Fitting a nanobody to the strands of a dehydratase

A surface built mostly of beta strands poses an awkward chemical problem. Greasy, aromatic and charged side chains lie close together, and a binder must cover the nonpolar ones without stranding the polar ones. The target here was such a surface on the 3-hydroxyacyl-[acyl-carrier-protein] dehydratase of Pectinatus, and the binder was a nanobody. Nothing was measured in a laboratory: all structures and effects came from computational prediction.

Target sequence: MKAIENFLPQRAPFLFVDEILHADNTKIIGQKYYGSDFKFYDILNNKKIIPSTILIESLMQCGGAGCKILQLTTDKRLAAAAIDAVKIHQIVSIPNTIKMTINNLRIRDKTIYQEGYAWLNDELILSAKWHCIAIKNL

Starting nanobody: QVQLQESGGGLVQPGGSLRLSCAASGFTFSRHPMRWYRQAPGEEREFVAFINSDGDVTNYADSVKGRFTISRDNGKNTLYLQMNSLKPEDTAVYFCVAQLGALYDSWGQGTQVTVSS

A model of the two together, with the target as the first chain:
């Protein structure tokens, strides 16, 4: 239960994971609360919504933090290299808590391929697949 | 109501093959990743295989890689596990598992696979 900042280089205002709830070889689970004071909302149908690009970044941050906890990148930093596919099923307004599940699809010496699912109250809102490259901290 | 029903288990000799099926209902099958787990007597449940919602990405436990193949038919709401080159250590109850939320998995009742001469 260490602070999320120990597992990610990102900091406010561009930190979109509050907590990693679980990490093992089969699944990484995290969450982020988007409060009424969240500043990077978009407007759709007269509602303040969480932009899909923010949700995608949140998934990737969750995946990176999970990999750090699992010691897959203990002395390296992950950077997103490509996003393969995004599927959007729902638009979500603020305030809400988004839970995230990440699967490590492929782990190589310098690359990690991940897939993530964002959930609102056990309903799927968005999924994405992406490749990360591991780079050495300077 | 979510239902997962496994079938296709049985007794088989070492080196043999079995194909497990899991019929799913009560949720939008094509939107959810699926997994197979197994549990041998006196052991914890063990991950076997993963398939994403589209079926284009799979992952396997090291102990089964190259011998087992997970697949899905989203038109028939069915998950499969093809098990080849079976070994006595593959003996277990095999469970179909649907991820329906971040902290919500639904489990089938399981099907017994026994590998013995």
């Amino acid at each position: 239960m260490k602070a999320i900042e120990n597992f990610l280089p990102q900091r406010a205002p561009f930190l979109f994971v509050d907590e990693i709830l679980h990490a093992d070889n089969t699944k990484i689970i995290g969450q982020k609360y988007y409060g009424s004071d969240f500043k990077f909302y978009d407007i759709l149908n007269n509602k303040k919504i969480i932009p899909s690009t923010i949700l995608i970044e949140s998934l990737m941050q969750c995946g990176g933090a999970g990999c750090k906890i699992l010691q897959l990148t203990t002395d390296k930093r992950l950077a997103a290299a490509a996003i393969d596919a995004v599927k959007i099923h729902q638009i979500v307004s603020i305030p809400n808590t988004i839970k995230m599940t990440i699967n490590n699809l492929r782990i190589r010496d310098k690359t990690i391929y991940q897939e993530g699912y964002a959930w609102l109250n056990d309903e799927l809102i968005l999924s994405a697949k992406w490749h990360c490259i591991a780079i050495k901290n300077l | 109501q979510v239902q997962l029903q496994e079938s296709g288990g049985g007794l088989v000799q070492p080196g043999g093959s079995l194909r497990l099926s899991c019929a799913a209902s009560g949720f939008t099958f094509s939107r959810h990743p699926m997994r197979w787990y197994r549990q041998a007597p006196g052991e914890e449940r063990e991950f076997v295989a993963f398939i994403n919602s589209d079926g284009d990405v799979t992952n396997y436990a090291d102990s089964v890689k190259g011998r087992f193949t997970i697949s899905r038919d989203n038109g028939k709401n069915t998950l499969y596990l093809q098990m080849n080159s079976l070994k006595p250590e593959d003996t277990a109850v095999y469970f179909c598992v649907a991820q329906l939320g971040a902290l919500y998995d639904s489990w089938g009742q399981g099907t017994q696979v026994t590998v013995s001469s």

Residues are numbered sequentially along each chain, not by an antibody scheme. In the starting model, CDR1 lay against the target's His89, Tyr117 and Trp119. CDR2 covered target Leu105 and Glu115 and formed salt bridges with Lys87 and Lys129, while CDR3 reached target Lys27, Ile29, Lys99 and Trp119.

The first variant, H32Y/V57Y/L103F, was predicted to boost binding. In CDR1, Tyr32 kept the histidine's contact with target Trp119 and added Leu124. In CDR2, Tyr57 extended from target Leu105 to Tyr113, and in CDR3, Phe103 added target Leu21 to Ile29 and Lys99. Broader nonpolar coverage may have outweighed the contacts lost by binder Ser53 and Gln99, though no single mutation could be credited. This variant became the current lead.

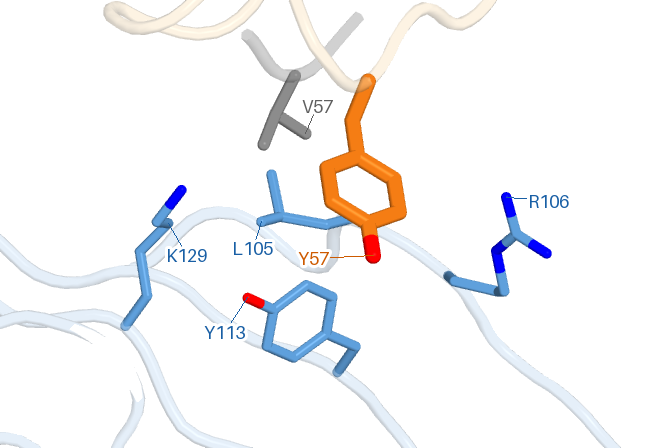
V57Y beside target Leu105, Arg106, Tyr113 and Lys129, with the old side chain gray, the new one orange and target residues blue. These views use one predicted model apiece and draw its polar contacts as dashes; some don't hold up in repeat predictions, and the text doesn't count them.

G101Y, in CDR3, made the modelled interaction much weaker. The glycine had only grazed target Trp119 and Asp122. The tyrosine rested against Asp122, but the binder's Tyr104 lost its own contact there, suggesting that the new ring disturbed the loop.

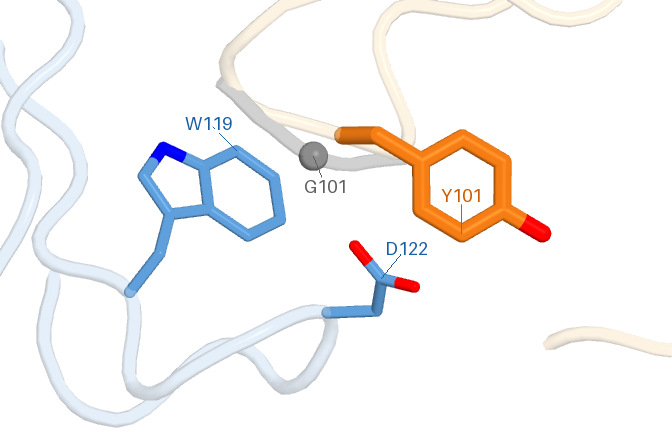
G101Y with target Trp119 and Asp122.

At the neighboring position, A102Y was expected to hurt badly. The alanine had sat against target Lys99, and with tyrosine the nanobody could not be placed reliably. The ring was probably too large for the space.

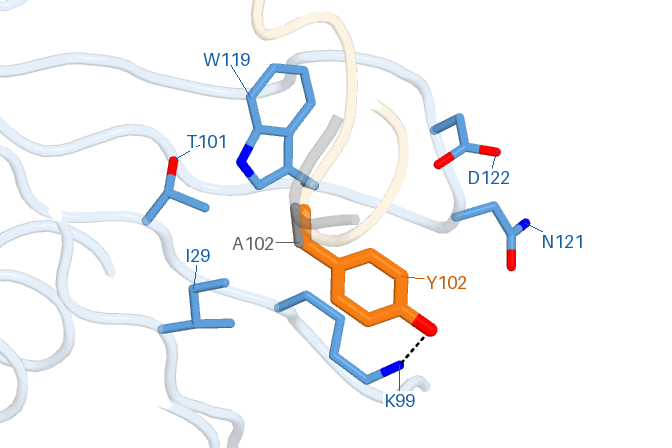
A102Y among target Ile29, Lys99, Thr101, Trp119 and Asp122.

Y57G made the nanobody more likely to bind, by the model. Glycine gave up the ring's contact with target Tyr113 and scarcely reached Leu105. Elsewhere, binder Ser53 regained its backbone hydrogen bond to target Tyr117, and binder Gln99 and Ala102 settled against target Trp119. Removing the ring may have let the loops seat better, and the mutation joined the current lead.

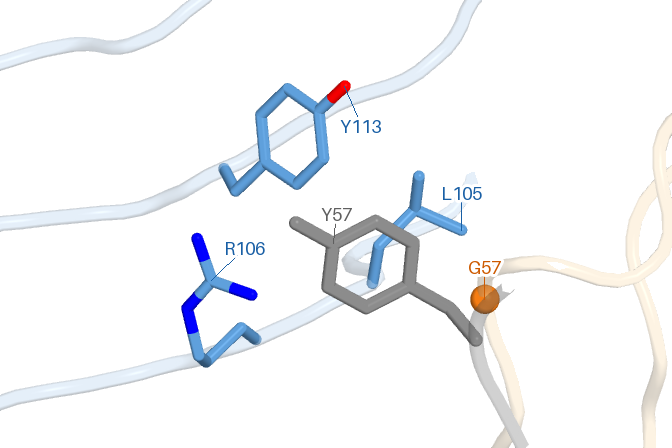
Y57G near target Leu105, Arg106 and Tyr113.

With Q99R in CDR3, predicted binding diminished sharply. The glutamine had hydrogen-bonded to target Thr101 while lying against Trp119. Arginine kept the tryptophan contact but lost the bond and brought a positive charge near target Lys27. Binder Arg35 was no longer close to that lysine, but this apparently did not compensate.

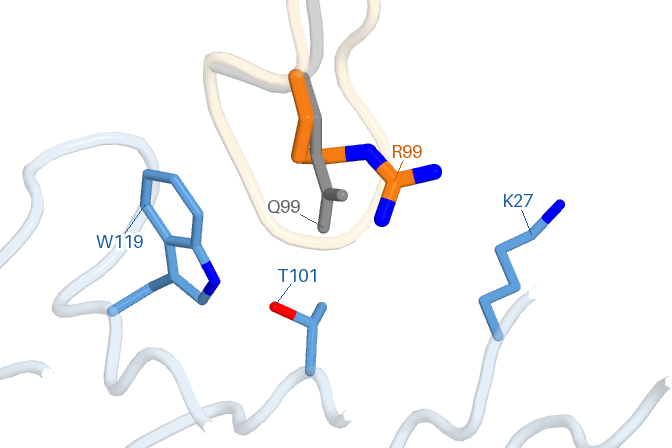
Q99R with target Lys27, Thr101 and Trp119.

G101M left the design far less likely to bind, by the model. Replacing the glycine beside target Trp119 and Asp122 yielded no dependable binding geometry. Since both a flexible chain and a ring had fared poorly, the loop probably needed glycine's small size or backbone freedom.

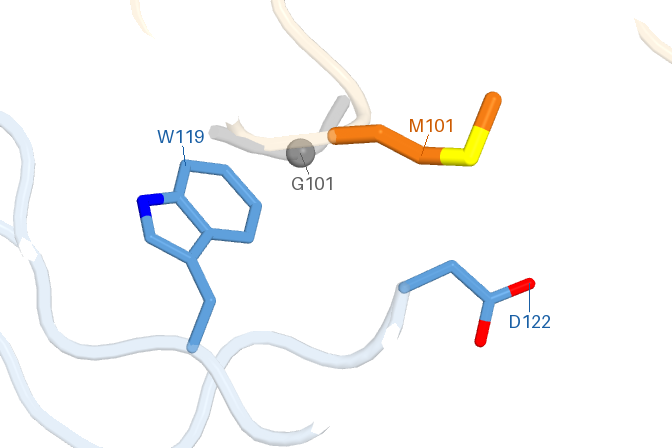
G101M beside target Trp119 and Asp122.

The combination R35Q/S53F/A102M was expected to hurt severely. Binder Arg35 had hydrogen-bonded to target Asn103 and the Thr26 backbone, Ser53 had made a backbone hydrogen bond with target Tyr117, and Ala102 had touched target Lys99 and Trp119. The new complex was too uncertain to show which change mattered.

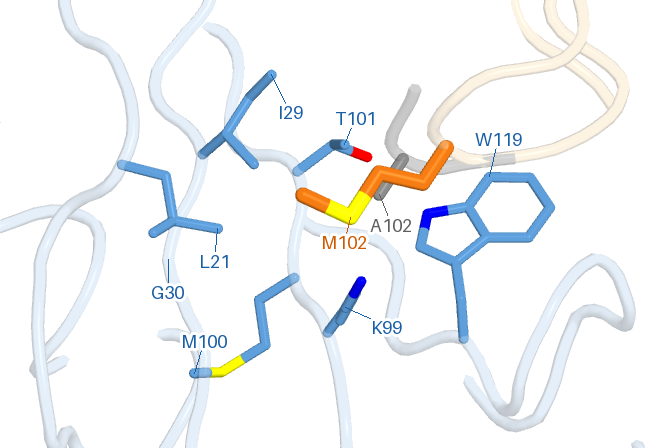
A102M amid target Leu21, Ile29, Lys99, Thr101 and Trp119.

For P33I/R35I/N59I, the modelled interaction became far weaker. Binder Pro33 had rested on target Tyr117, and binder Asn59 had hydrogen-bonded to the backbone of target Asn104. Isoleucine's side chain cannot make the hydrogen bonds of Asn59 or Arg35, a plausible cost, but no trustworthy arrangement emerged to confirm it.

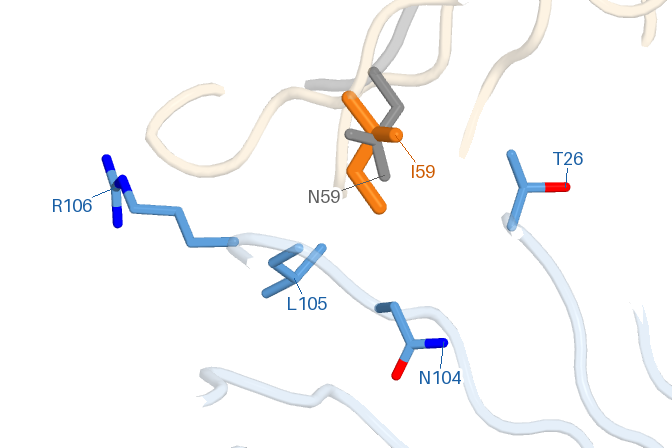
N59I near target Thr26, Asn104, Leu105 and Arg106.

S53H, in CDR2, left predicted binding about the same. Histidine preserved the backbone hydrogen bond to target Tyr117, lay against that ring, and added hydrogen bonds to Tyr117 and Glu115. However, binder Asp54 lost its salt bridge with target Lys87. The gains and loss may have cancelled, and the current lead kept serine.

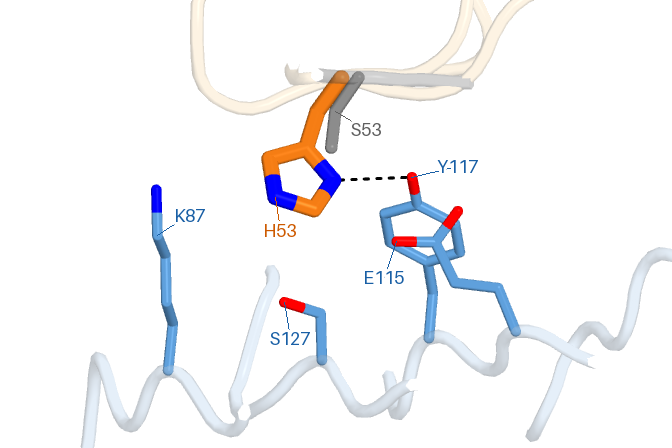
S53H with target Lys87, Glu115, Tyr117 and Ser127.

D54W was predicted to boost binding. The CDR2 aspartate had formed salt bridges with target Lys87 and Lys129. Tryptophan instead lay across both lysines and target Ala85, Ser127 and Ala128, while binder Phe50 and Ser53 gained packing against target Glu115 and Tyr117, respectively. Lysine has a long hydrocarbon stem, so covering this patch with a broad ring was plausibly worth more than pairing its charges. Trp54 was carried forward.

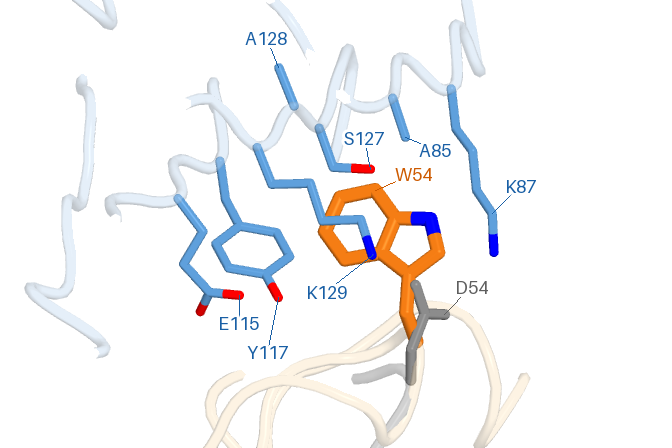
D54W with target Ala85, Lys87, Ser127, Ala128 and Lys129.

By the model, F50L/N52L/L100F was much less likely to bind. In CDR2, Phe50 had covered target Asn103, Leu105 and Glu115, and Asn52 had hydrogen-bonded to Glu115. In CDR3, Leu100 had only brushed target Trp119 and Asp122. No reliable complex was obtained. Leaving the glutamate beside leucines without its hydrogen-bond partner was one possible cause.

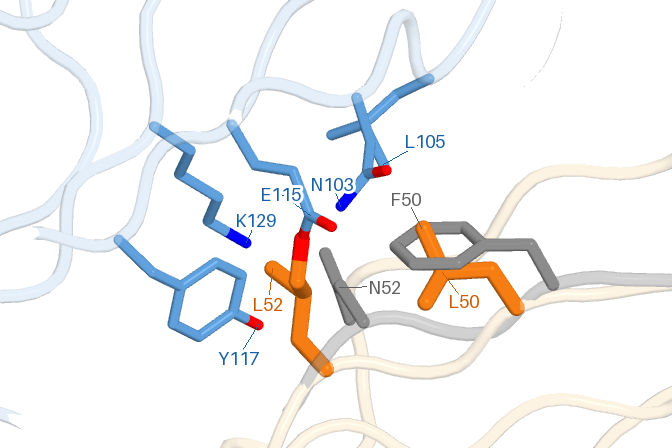
N52L and F50L near target Asn103, Leu105, Glu115, Tyr117 and Lys129.

On its own, A102M was predicted to diminish binding greatly. Methionine retained the alanine's contacts with target Lys99 and Trp119 and added Ile29 and Thr101. Yet binder Arg35, Asn59 and Gln99 lost their hydrogen bonds to target Thr26, Asn104 and Thr101, respectively. As with tyrosine, the extra bulk probably did not fit, here levering other parts of the interface out of position.

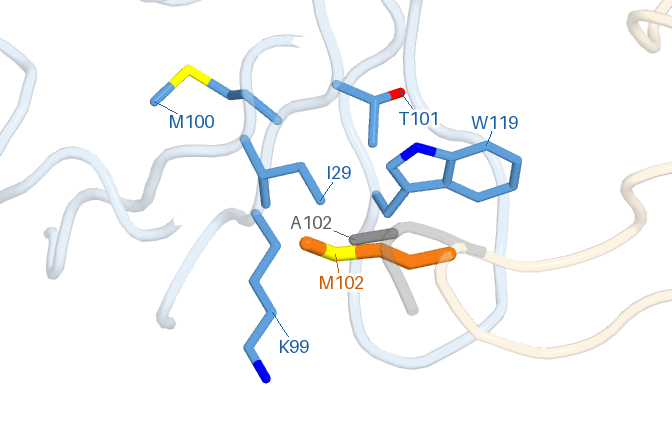
A102M with target Ile29, Lys99, Met100, Thr101 and Trp119.

Y32N weakened the modelled interaction. The CDR1 tyrosine had spanned target Trp119 and Leu124, whereas asparagine hardly reached the tryptophan. This supported the value of an aromatic ring over that nonpolar pair.

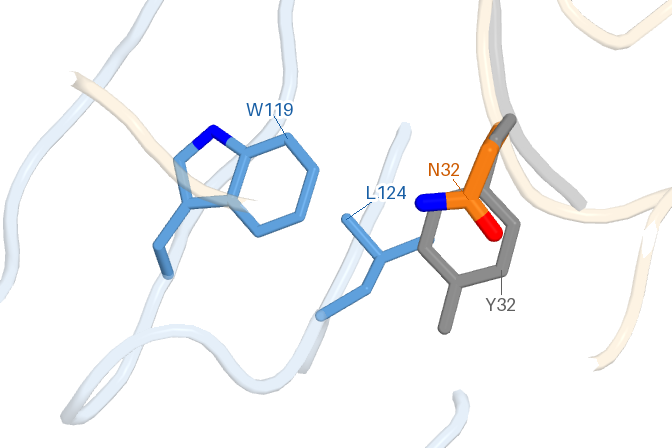
Y32N beside target Trp119 and Leu124.

R31Q/R35G/F103S was expected to hurt. Binder Gln31 touched target His89 as arginine had, but Gly35 lost the hydrogen bonds to target Thr26 and Asn103, and Ser103 no longer covered target Leu21, Ile29 and Lys99. Binder Phe50 also left target Glu115, and binder Asn59 lost its hydrogen bond. The two truncations were the likelier causes, though neither was tested alone.

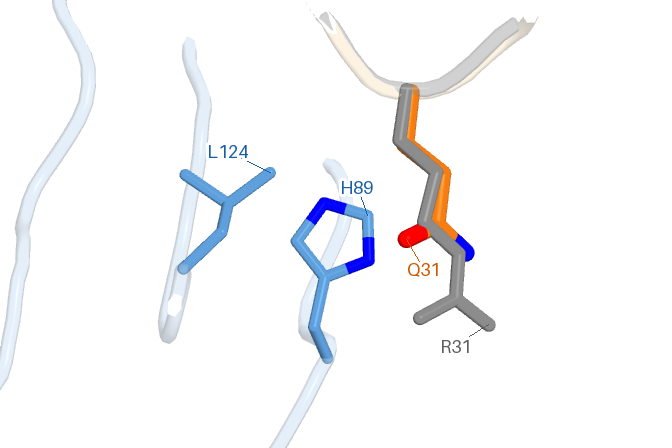
R31Q with target His89 and Leu124.

P33N/S53Y/G101L was predicted to diminish binding steeply, and the model found no convincing placement. Binder Pro33 and Ser53 had both contacted target Tyr117, so that ring's surroundings changed at two points. The variant also replaced binder Gly101, which could have been enough given the earlier results there.

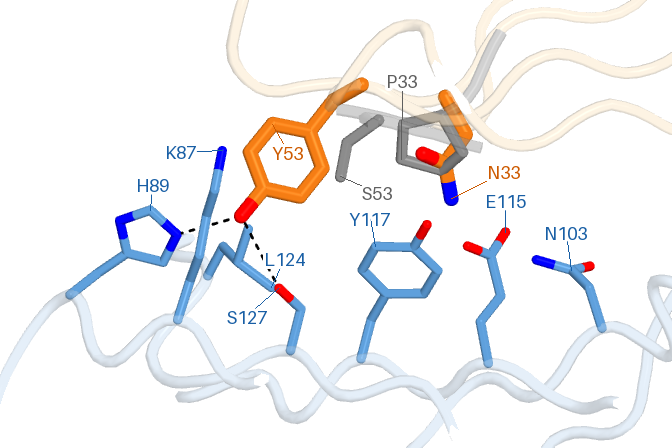
S53Y and P33N near target Lys87, His89, Glu115, Tyr117 and Ser127.

With F50R/L100I/D105R, the modelled interaction grew much weaker. Binder Arg50 abandoned target Leu105 and Glu115 and hydrogen-bonded to the target's Thr26 backbone, while binder Arg35 and Gln99 lost their hydrogen bonds. Binder Ile100 remained as peripheral as the leucine. In CDR3, Arg105 replaced a salt bridge to target Lys27 with a like-charge encounter. Repulsion and lost packing probably both contributed.

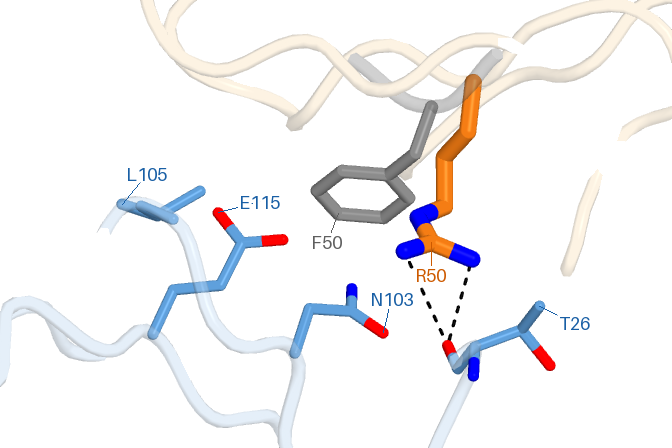
F50R with target Thr26, Asn103, Leu105 and Glu115.

The best design was therefore the lead established by D54W, which differed from the start by H32Y/D54W/V57G/L103F. Its interface was confidently modelled, and it was predicted to bind far better than the starting nanobody.

Final nanobody: QVQLQESGGGLVQPGGSLRLSCAASGFTFSRYPMRWYRQAPGEEREFVAFINSWGDGTNYADSVKGRFTISRDNGKNTLYLQMNSLKPEDTAVYFCVAQLGAFYDSWGQGTQVTVSS

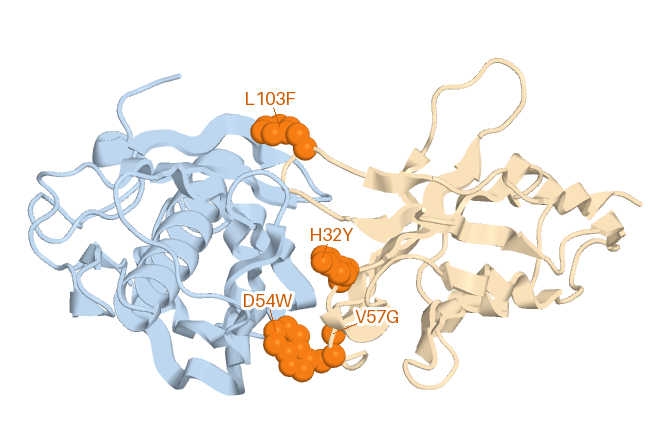
The final complex, with the target pale blue, the nanobody pale orange and side chains that differ from the start as orange spheres.

On this target, the predictions favored aromatic coverage at selected positions: binder Trp54 over the patch around target Lys87 and Lys129, and binder Tyr32 over target Trp119 and Leu124. Binder Phe103 over target Leu21 and Ile29, and binder Phe50 over target Leu105, fitted the same pattern, although they were changed only in combinations.

The favored designs also kept their polar partners. Binder Gln99 bonded to target Thr101, Arg35 to target Thr26 and Asn103, Asn52 to target Glu115, and Asn59 to target Asn104, while binder Asp56 and Asp105 paired with target Lys129 and Lys27. Of these, only Gln99 was tested alone. Around target Tyr117, binder Pro33 was retained, and position 53 accepted serine or histidine.

Elsewhere the predictions favored small residues in the binder: glycine at 101, alanine at 102, and glycine over tyrosine at 57. They argued against adding positive charge near target Lys27, and against bulk that gained local contacts at the expense of hydrogen bonds across the rest of the interface.